Client: The target is a bacterial nucleotidyl transferase of the AbiEii/AbiGii toxin family: MGLHARAQEVLQAELEIPVVSLEDVYGGKLVAAMDRQHPRDLFDVMQLLAHGGITDGIRRAFVVYLASHNRPIDEVLFPPLRDVRQAFESNFVGMTTEPVELDALLAARDRMIATLQQGLDADERAFLLSLADAAPDWKRIDVAHLSAMPAIQWKLQNLVKLKAANPAKFEAQSKALAEKL

The starting design is a 63-residue minibinder: SLSIDQMKAGMLIYFERFLLYNYDEEAYDFESAFFKKVIKGDLNDEEFDYYLERFLDFVEKHR

Folding the sequences together gives this model.
């Protein structure tokens, strides 16, 4: 069996999800960077911004992975800024071929946050609001099979449970996103 | 059957998932160097095959 055929078998066996694209990879990295802000995440974002930026396709992938993410949409999309200096000095310095300054990573973080928050189109905004309200408007986002994704179904089930068990918290979370978008 | 770009994406996702639960310098170095090559568009066929062979060796070693 040739190298590529072996690789395809291994990748299909290890990946349990539908066919993924590079835009999906970049979208997932953006959600991770927004959520945890590790220096490694910010470095990957810095490279993305330097070599093509956040295209419409990458932004739509970001919206899909944001919608799939376990945490409230508003907390990830409008994140509190973390102090990353200790992680930078302890776990990142010396890990790159050329030195990277902390200020460059922080600038990439600021640009990423601004680009993602300001770059969402009207349909993407409406979709996220509808999902946060536990009534997703699937027609607002042109992604095949989105409603069938297990991570999205799980998120929606948890939102429905929250609405039933603690409607005040549910409404506060939904309203928080609406006020920030 | 996966396209070349889908194989690139798959390898990056594999290592990202691996690194969520494991510290491994080889996985870290692979993902970092490979991501940089992919995003720059600076990856010829021989380099791709090199990373593909390293990927397969890594997966086998960590079965």

Where do they meet?

Consultant: The binder's first and third helices cover a largely nonpolar stretch of the target that includes Leu3, Ala7, Val10 and Leu11, with the first reaching on to Val20 and Val25. Its second helix lies against the target's Leu22, Tyr26 and His51, and extends to a charged region around Lys29, Arg40 and Asp44. All structures and outcomes here are computed, not measured.

Client: The first design changes the binder's methionine 7 to tyrosine. Might it bind more poorly?

Consultant: No, it is predicted to bind better. Methionine touches the target's Gln8 and Leu11. Tyrosine keeps both, adds His4 and Ala7, and hydrogen bonds to the His4 backbone. A broad ring with a polar tip seems to suit this spot in the first helix. This design becomes the parent, the best so far, on which further mutations are made.

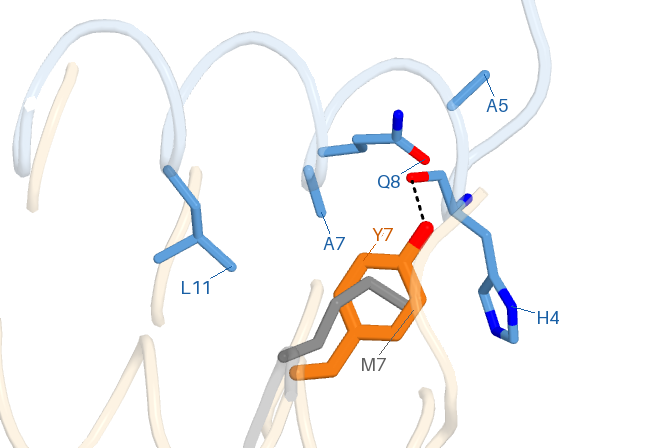
Methionine 7 to tyrosine near target His4, Ala7, Gln8 and Leu11, with the old side chain gray, the new one orange and target residues blue. These views use one predicted model apiece and draw its polar contacts as dashes; the description keeps to bonds found in a majority of the models.

Client: What is the net effect of isoleucine 39 to valine, in the second helix?

Consultant: No net effect is predicted. The smaller valine still meets the target's Tyr26, Gln47 and Leu48, and also touches His51, so the extra carbon appears dispensable. The parent keeps isoleucine.

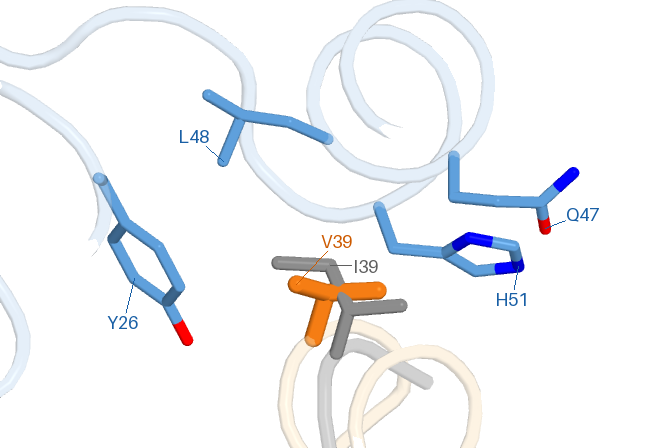
Isoleucine 39 to valine, with target Tyr26, Gln47, Leu48 and His51.

Client: What does lysine 40 to serine do to the strength of the complex?

Consultant: Nothing notable, by prediction. Both residues rest against the target's His51, which suggests that lysine's length and charge add little. The parent is unchanged.

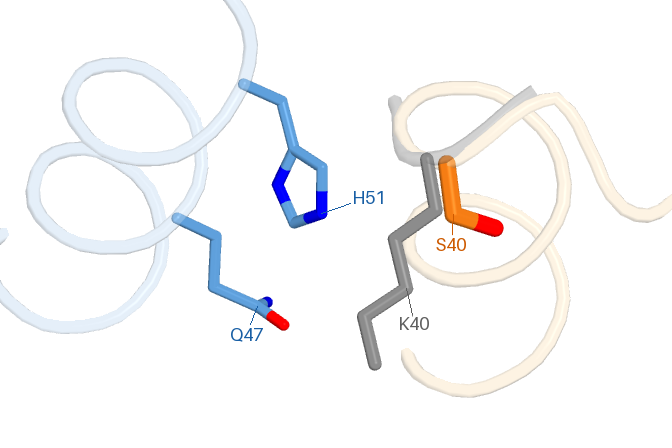
Lysine 40 to serine, with target Gln47 and His51.

Client: And glutamine 6 to glutamate: tighter, looser or the same?

Consultant: The same, as modelled. Glutamine only grazes the target's Val19 and Val20. Glutamate lies against Val19, but its charge finds no partner, and the mutation is not kept.

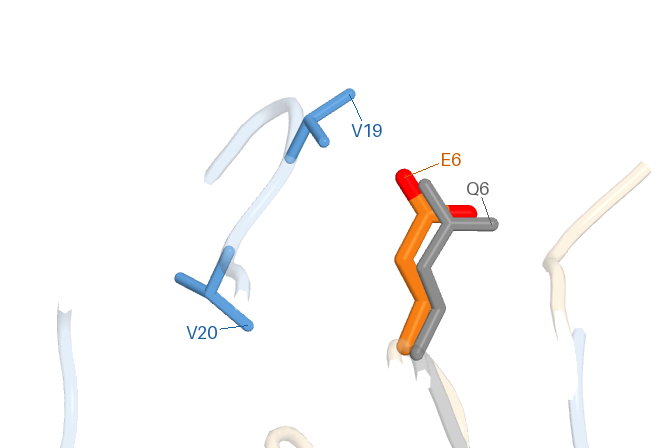
Glutamine 6 to glutamate, with target Val19 and Val20.

Client: Should we expect poorer binding from leucine 56 to methionine, in the third helix?

Consultant: Yes, far poorer binding is expected. Leucine sits against the target's Arg6, Ala7 and Val10. Methionine keeps these and reaches Leu3, but the binder's Asp49 loses touch with Leu3, and its Val59 with the target's Glu14. The longer chain may unsettle the helix, though the contacts hardly explain so large a drop. Leucine stays.

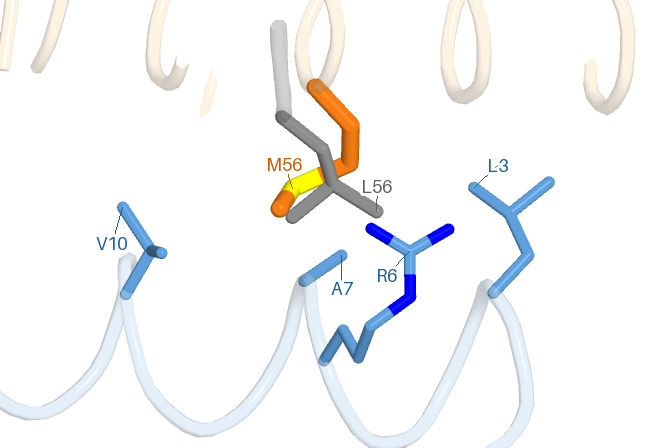
Leucine 56 to methionine, with target Leu3, Arg6, Ala7 and Val10.

Client: What is the net result of combining leucine 20 to aspartate, aspartate 29 to lysine and lysine 40 to serine?

Consultant: A predicted gain in binding. In the first helix, Leu20 scarcely reaches the target's Arg36, whereas aspartate forms salt bridges with both Arg36 and Arg40. The binder's position 29, previously without a steady contact, now meets the target's Met95, and Ser40 stays against His51. Pairing an acid with two arginines is a plausible reason, but the credit cannot be assigned to one mutation. All three enter the parent.

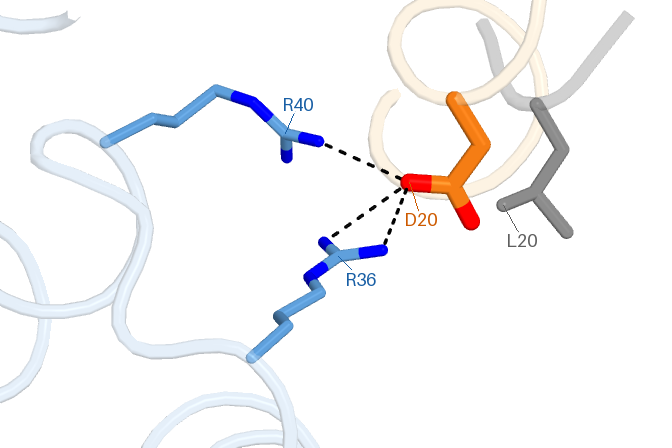
Leucine 20 to aspartate, with target Arg36 and Arg40.

Client: How does serine 32 to aspartate affect the complex?

Consultant: Its predicted strength is about the same. Serine, in the second helix, touches the target's Phe43. Aspartate adds contact with Thr96 and hydrogen bonds to Thr97, including its backbone. The cost of drawing a charge out of water may cancel those bonds. The parent keeps serine.

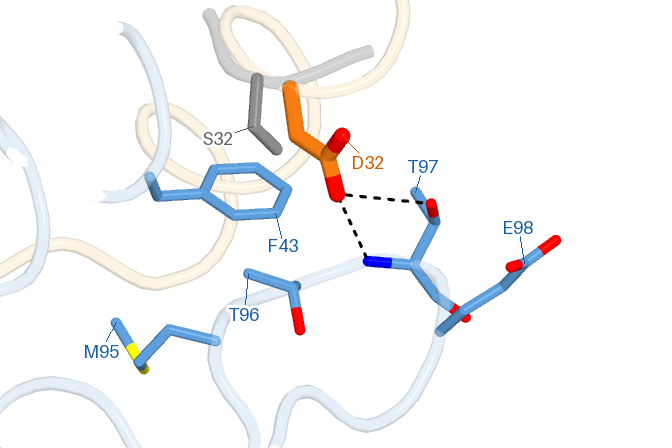
Serine 32 to aspartate, with target Phe43, Thr96 and Thr97.

Client: What is your verdict on leucine 52 to glycine?

Consultant: Looser, in the prediction. Leucine anchors the third helix against the target's Leu3, His4 and Ala7, while glycine only brushes Leu3. Removing the side chain probably leaves a gap, and glycine also tends to destabilize helices. Leucine is retained.

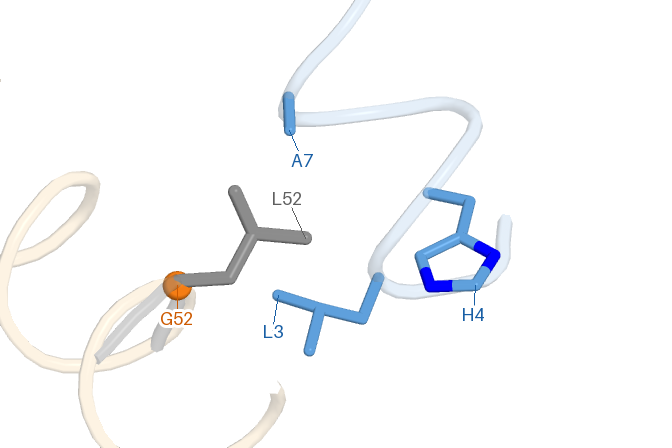
Leucine 52 to glycine, with target Leu3, His4 and Ala7.

Client: Might phenylalanine 35 to histidine bind more poorly?

Consultant: Yes, poorer binding is expected. From the second helix, phenylalanine lies against the target's Tyr26, Lys29, Asp44 and Gln47. Histidine gains hydrogen bonds to Tyr26 and Gln47 but loses the Lys29 contact. The larger, nonpolar ring seems worth more than those bonds, and it remains in the parent.

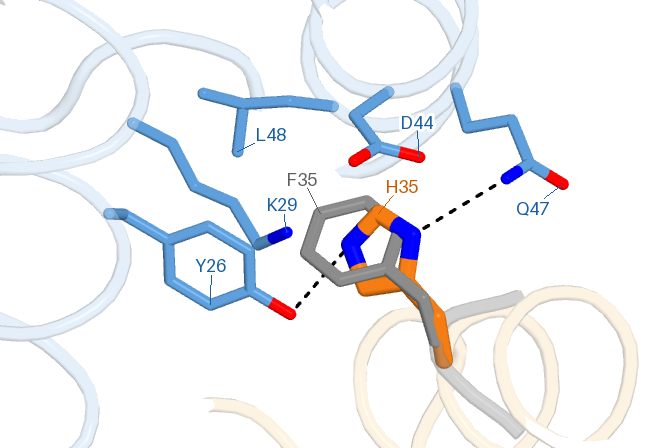
Phenylalanine 35 to histidine, with target Tyr26, Lys29, Asp44 and Gln47.

Client: What is the net effect of valine 38 to glutamate?

Consultant: A large predicted loss. Valine makes a nonpolar contact with the target's Leu22. Glutamate keeps the contact and hydrogen bonds to Tyr26, but places a charge beside a leucine, which is probably costly. The binder also loses its contacts from Ser32 to Phe43 and from Phe48 to His4. Valine stays.

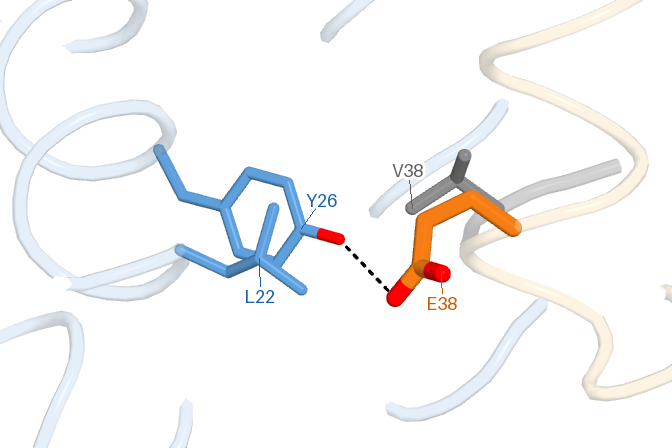
Valine 38 to glutamate, with target Leu22 and Tyr26.

Client: What does serine 40 to glutamine do to the complex?

Consultant: It is predicted to weaken it. Both residues touch the target's His51, although the binder's neighboring Ile39 loses contact with Gln47. Size alone is a poor explanation, since lysine and serine perform alike in the earlier parent. The cause is unclear, and serine is kept.

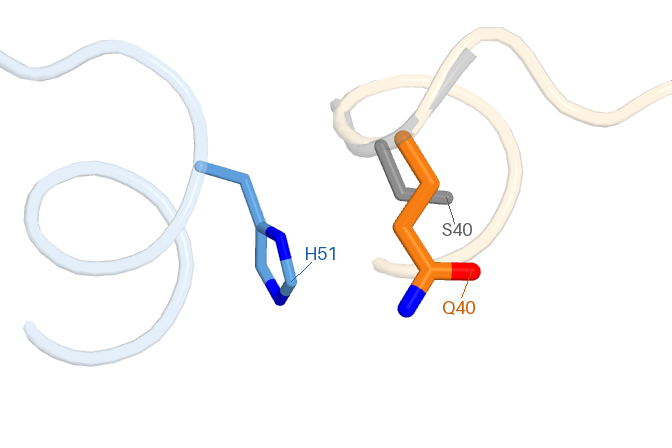
Serine 40 to glutamine, with target His51.

Client: Is leucine 2 to tryptophan, in the opening loop, tighter, looser or the same?

Consultant: The same, by prediction. Leucine touches the target's Gln8 and Val19, with a backbone hydrogen bond to Gln8. Tryptophan adds Leu11 and Gln12 but loses that bond, while the binder's Tyr7 gives up Leu11 and its Phe55 gives up Val10. The big ring apparently trades one set of contacts for another. The parent is unchanged.

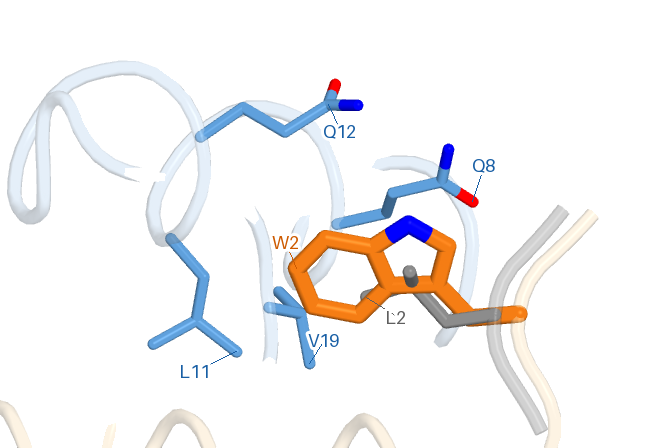
Leucine 2 to tryptophan, with target Gln8, Leu11, Gln12 and Val19.

Client: Would you expect glutamate 16 to aspartate, in the first helix, to bind more poorly?

Consultant: No, predicted binding is similar. Glutamate forms salt bridges with the target's Lys29, Arg36 and Arg40, but also lies near the like charges of Asp41 and Asp44. The shorter aspartate loses Arg36 and moves clear of Asp41, so lost attraction and eased repulsion may balance. Glutamate remains.

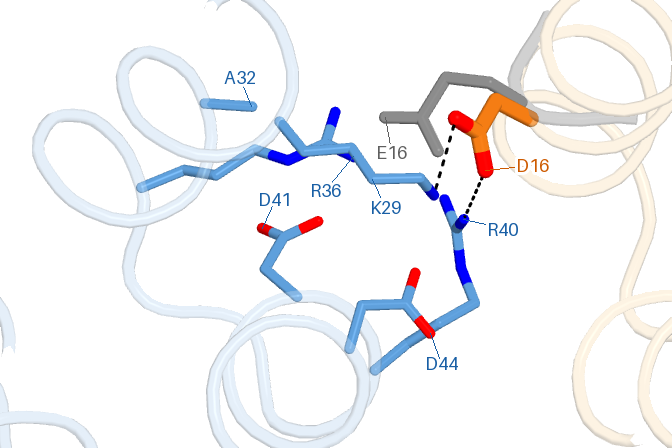
Glutamate 16 to aspartate, with target Lys29, Arg36, Arg40, Asp41 and Asp44.

Client: What is the net effect of lysine 36 to leucine?

Consultant: None is predicted. Either side chain leans on the target's Gln47 from the second helix, so the charge seems unimportant here. The parent keeps lysine.

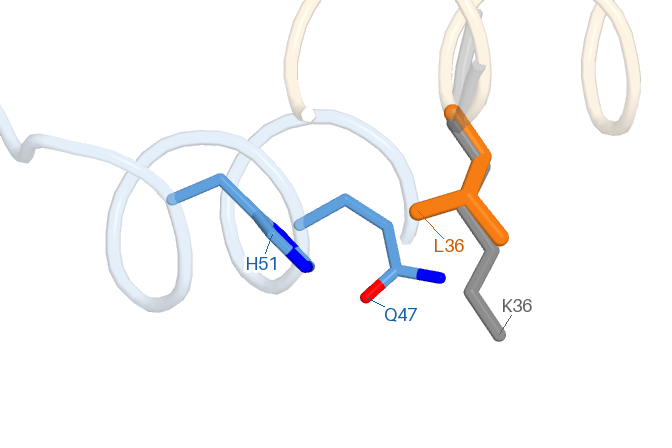
Lysine 36 to leucine, with target Gln47 and His51.

Client: What do tyrosine 7 to leucine, aspartate 20 to isoleucine and tyrosine 23 to phenylalanine together do to the complex?

Consultant: They weaken it, as modelled. The binder's Leu7 lacks tyrosine's hydrogen bond to the target's His4 and its contact with Leu11. Ile20 forfeits the salt bridges to Arg36 and Arg40. In the loop after the first helix, Phe23 keeps the target's Met95 but loses Asn91. Each mutation removes a polar group, and any could contribute. None is carried forward.

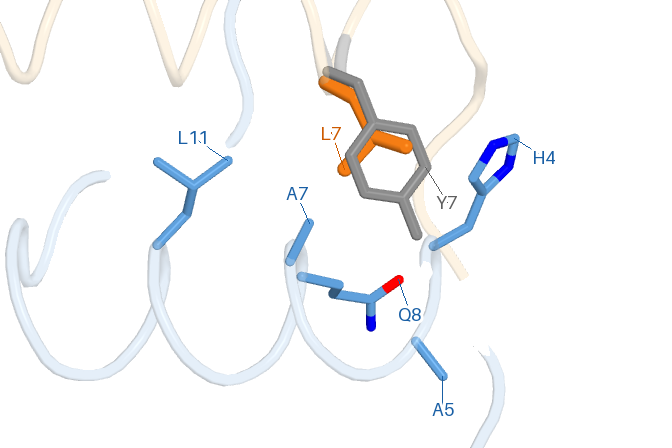
Tyrosine 7 to leucine, with target His4, Ala7, Gln8 and Leu11.

Client: What is the verdict on isoleucine 39 to valine in the current parent?

Consultant: Tighter, the prediction says. Valine keeps the target's Tyr26, Gln47 and His51 and gives up Leu48. Elsewhere, the binder's Glu16 is no longer close to the target's Asp44, which may ease repulsion, though the contacts give no clear explanation. This mutation is neutral in the earlier parent, so its value may depend on the changes since, including the adjacent Ser40. This design becomes the parent.

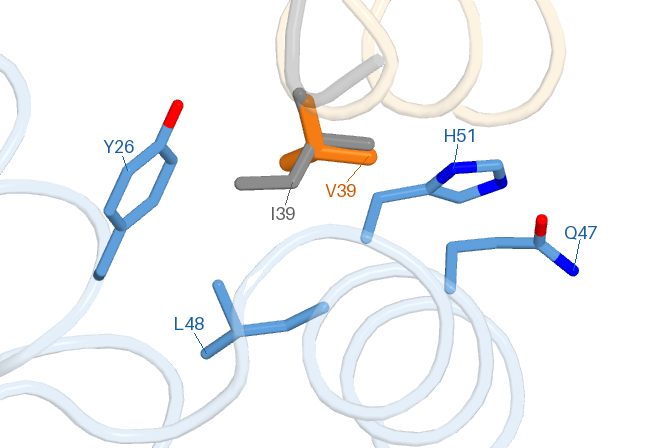
Isoleucine 39 to valine, with target Tyr26, Gln47, Leu48 and His51.

Client: Might glutamine 6 to glutamate bind more poorly in this parent?

Consultant: No, similar binding is expected again. Glutamine skims the target's Val19 and Val20, and glutamate only skims Val20. The position seems too peripheral for this change to matter, and glutamine stays.

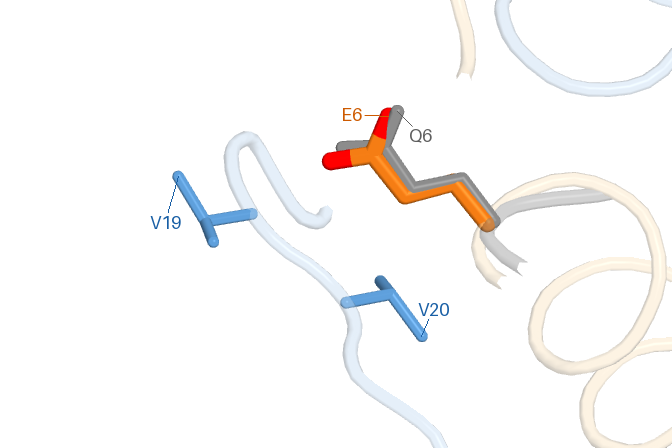
Glutamine 6 to glutamate, with target Val19 and Val20.

Client: What is the net effect of tyrosine 28 to aspartate, lysine 36 to tyrosine and valine 38 to tyrosine?

Consultant: A large predicted loss, with the binder no longer reliably placed on the target, so the new contacts are unknown. In the parent, Tyr28 hydrogen bonds to the backbone of the target's Arg40 and lies against Arg40, Phe92 and Met95. The binder's Lys36 meets Gln47, and its Val38 meets Leu22. Losing one ring or crowding in two others could each disturb the second helix, but their effects cannot be separated. The parent stands.

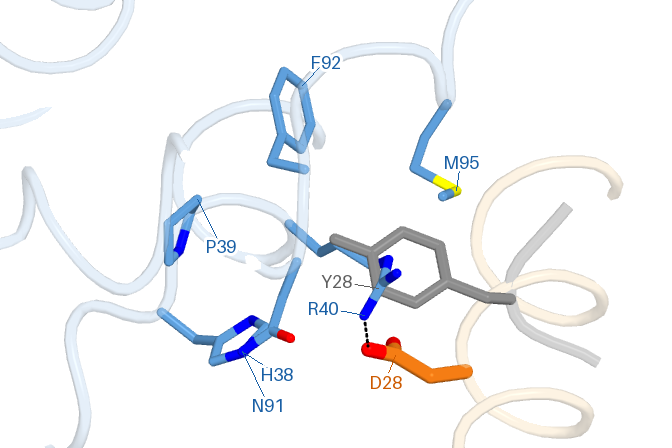
Tyrosine 28 to aspartate, with target Arg40, Phe92 and Met95.

Client: Which design is best overall?

Consultant: The one combining methionine 7 to tyrosine, leucine 20 to aspartate, aspartate 29 to lysine, isoleucine 39 to valine and lysine 40 to serine. It has a confidently modelled interface and is predicted to bind far better than the start: SLSIDQYKAGMLIYFERFLDYNYDEEAYKFESAFFKKVVSGDLNDEEFDYYLERFLDFVEKHR

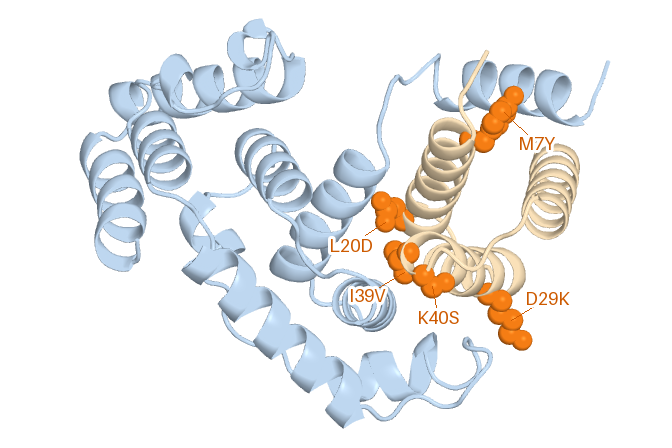
The whole final complex, with the target pale blue, the binder pale orange and side chains that differ from the start as orange spheres.

Client: So what does this target want from a binder?

Consultant: The predictions favor well-fitted nonpolar side chains: the binder's Leu52 and Leu56 on the target's first helix, Phe35 beside Tyr26, Val38 against Leu22 and, in the later parent, valine at 39. They also favor Tyr7, which combines packing with a hydrogen bond to the target's backbone. Tyr28 makes similar contacts, though it is never changed alone.

Facing the target's Lys29, Arg36 and Arg40, acids at binder positions 16 and 20 look suitable. Either acid serves at 16, while the evidence for Asp20 comes only from combined mutations. Binder positions 2, 6, 32 and 36 tolerate the single substitutions tried, without predicted benefit.

The predictions argue against glycine at 52, methionine at 56, glutamine at 40, and trading nonpolar packing for hydrogen bonds with histidine at 35 or glutamate at 38.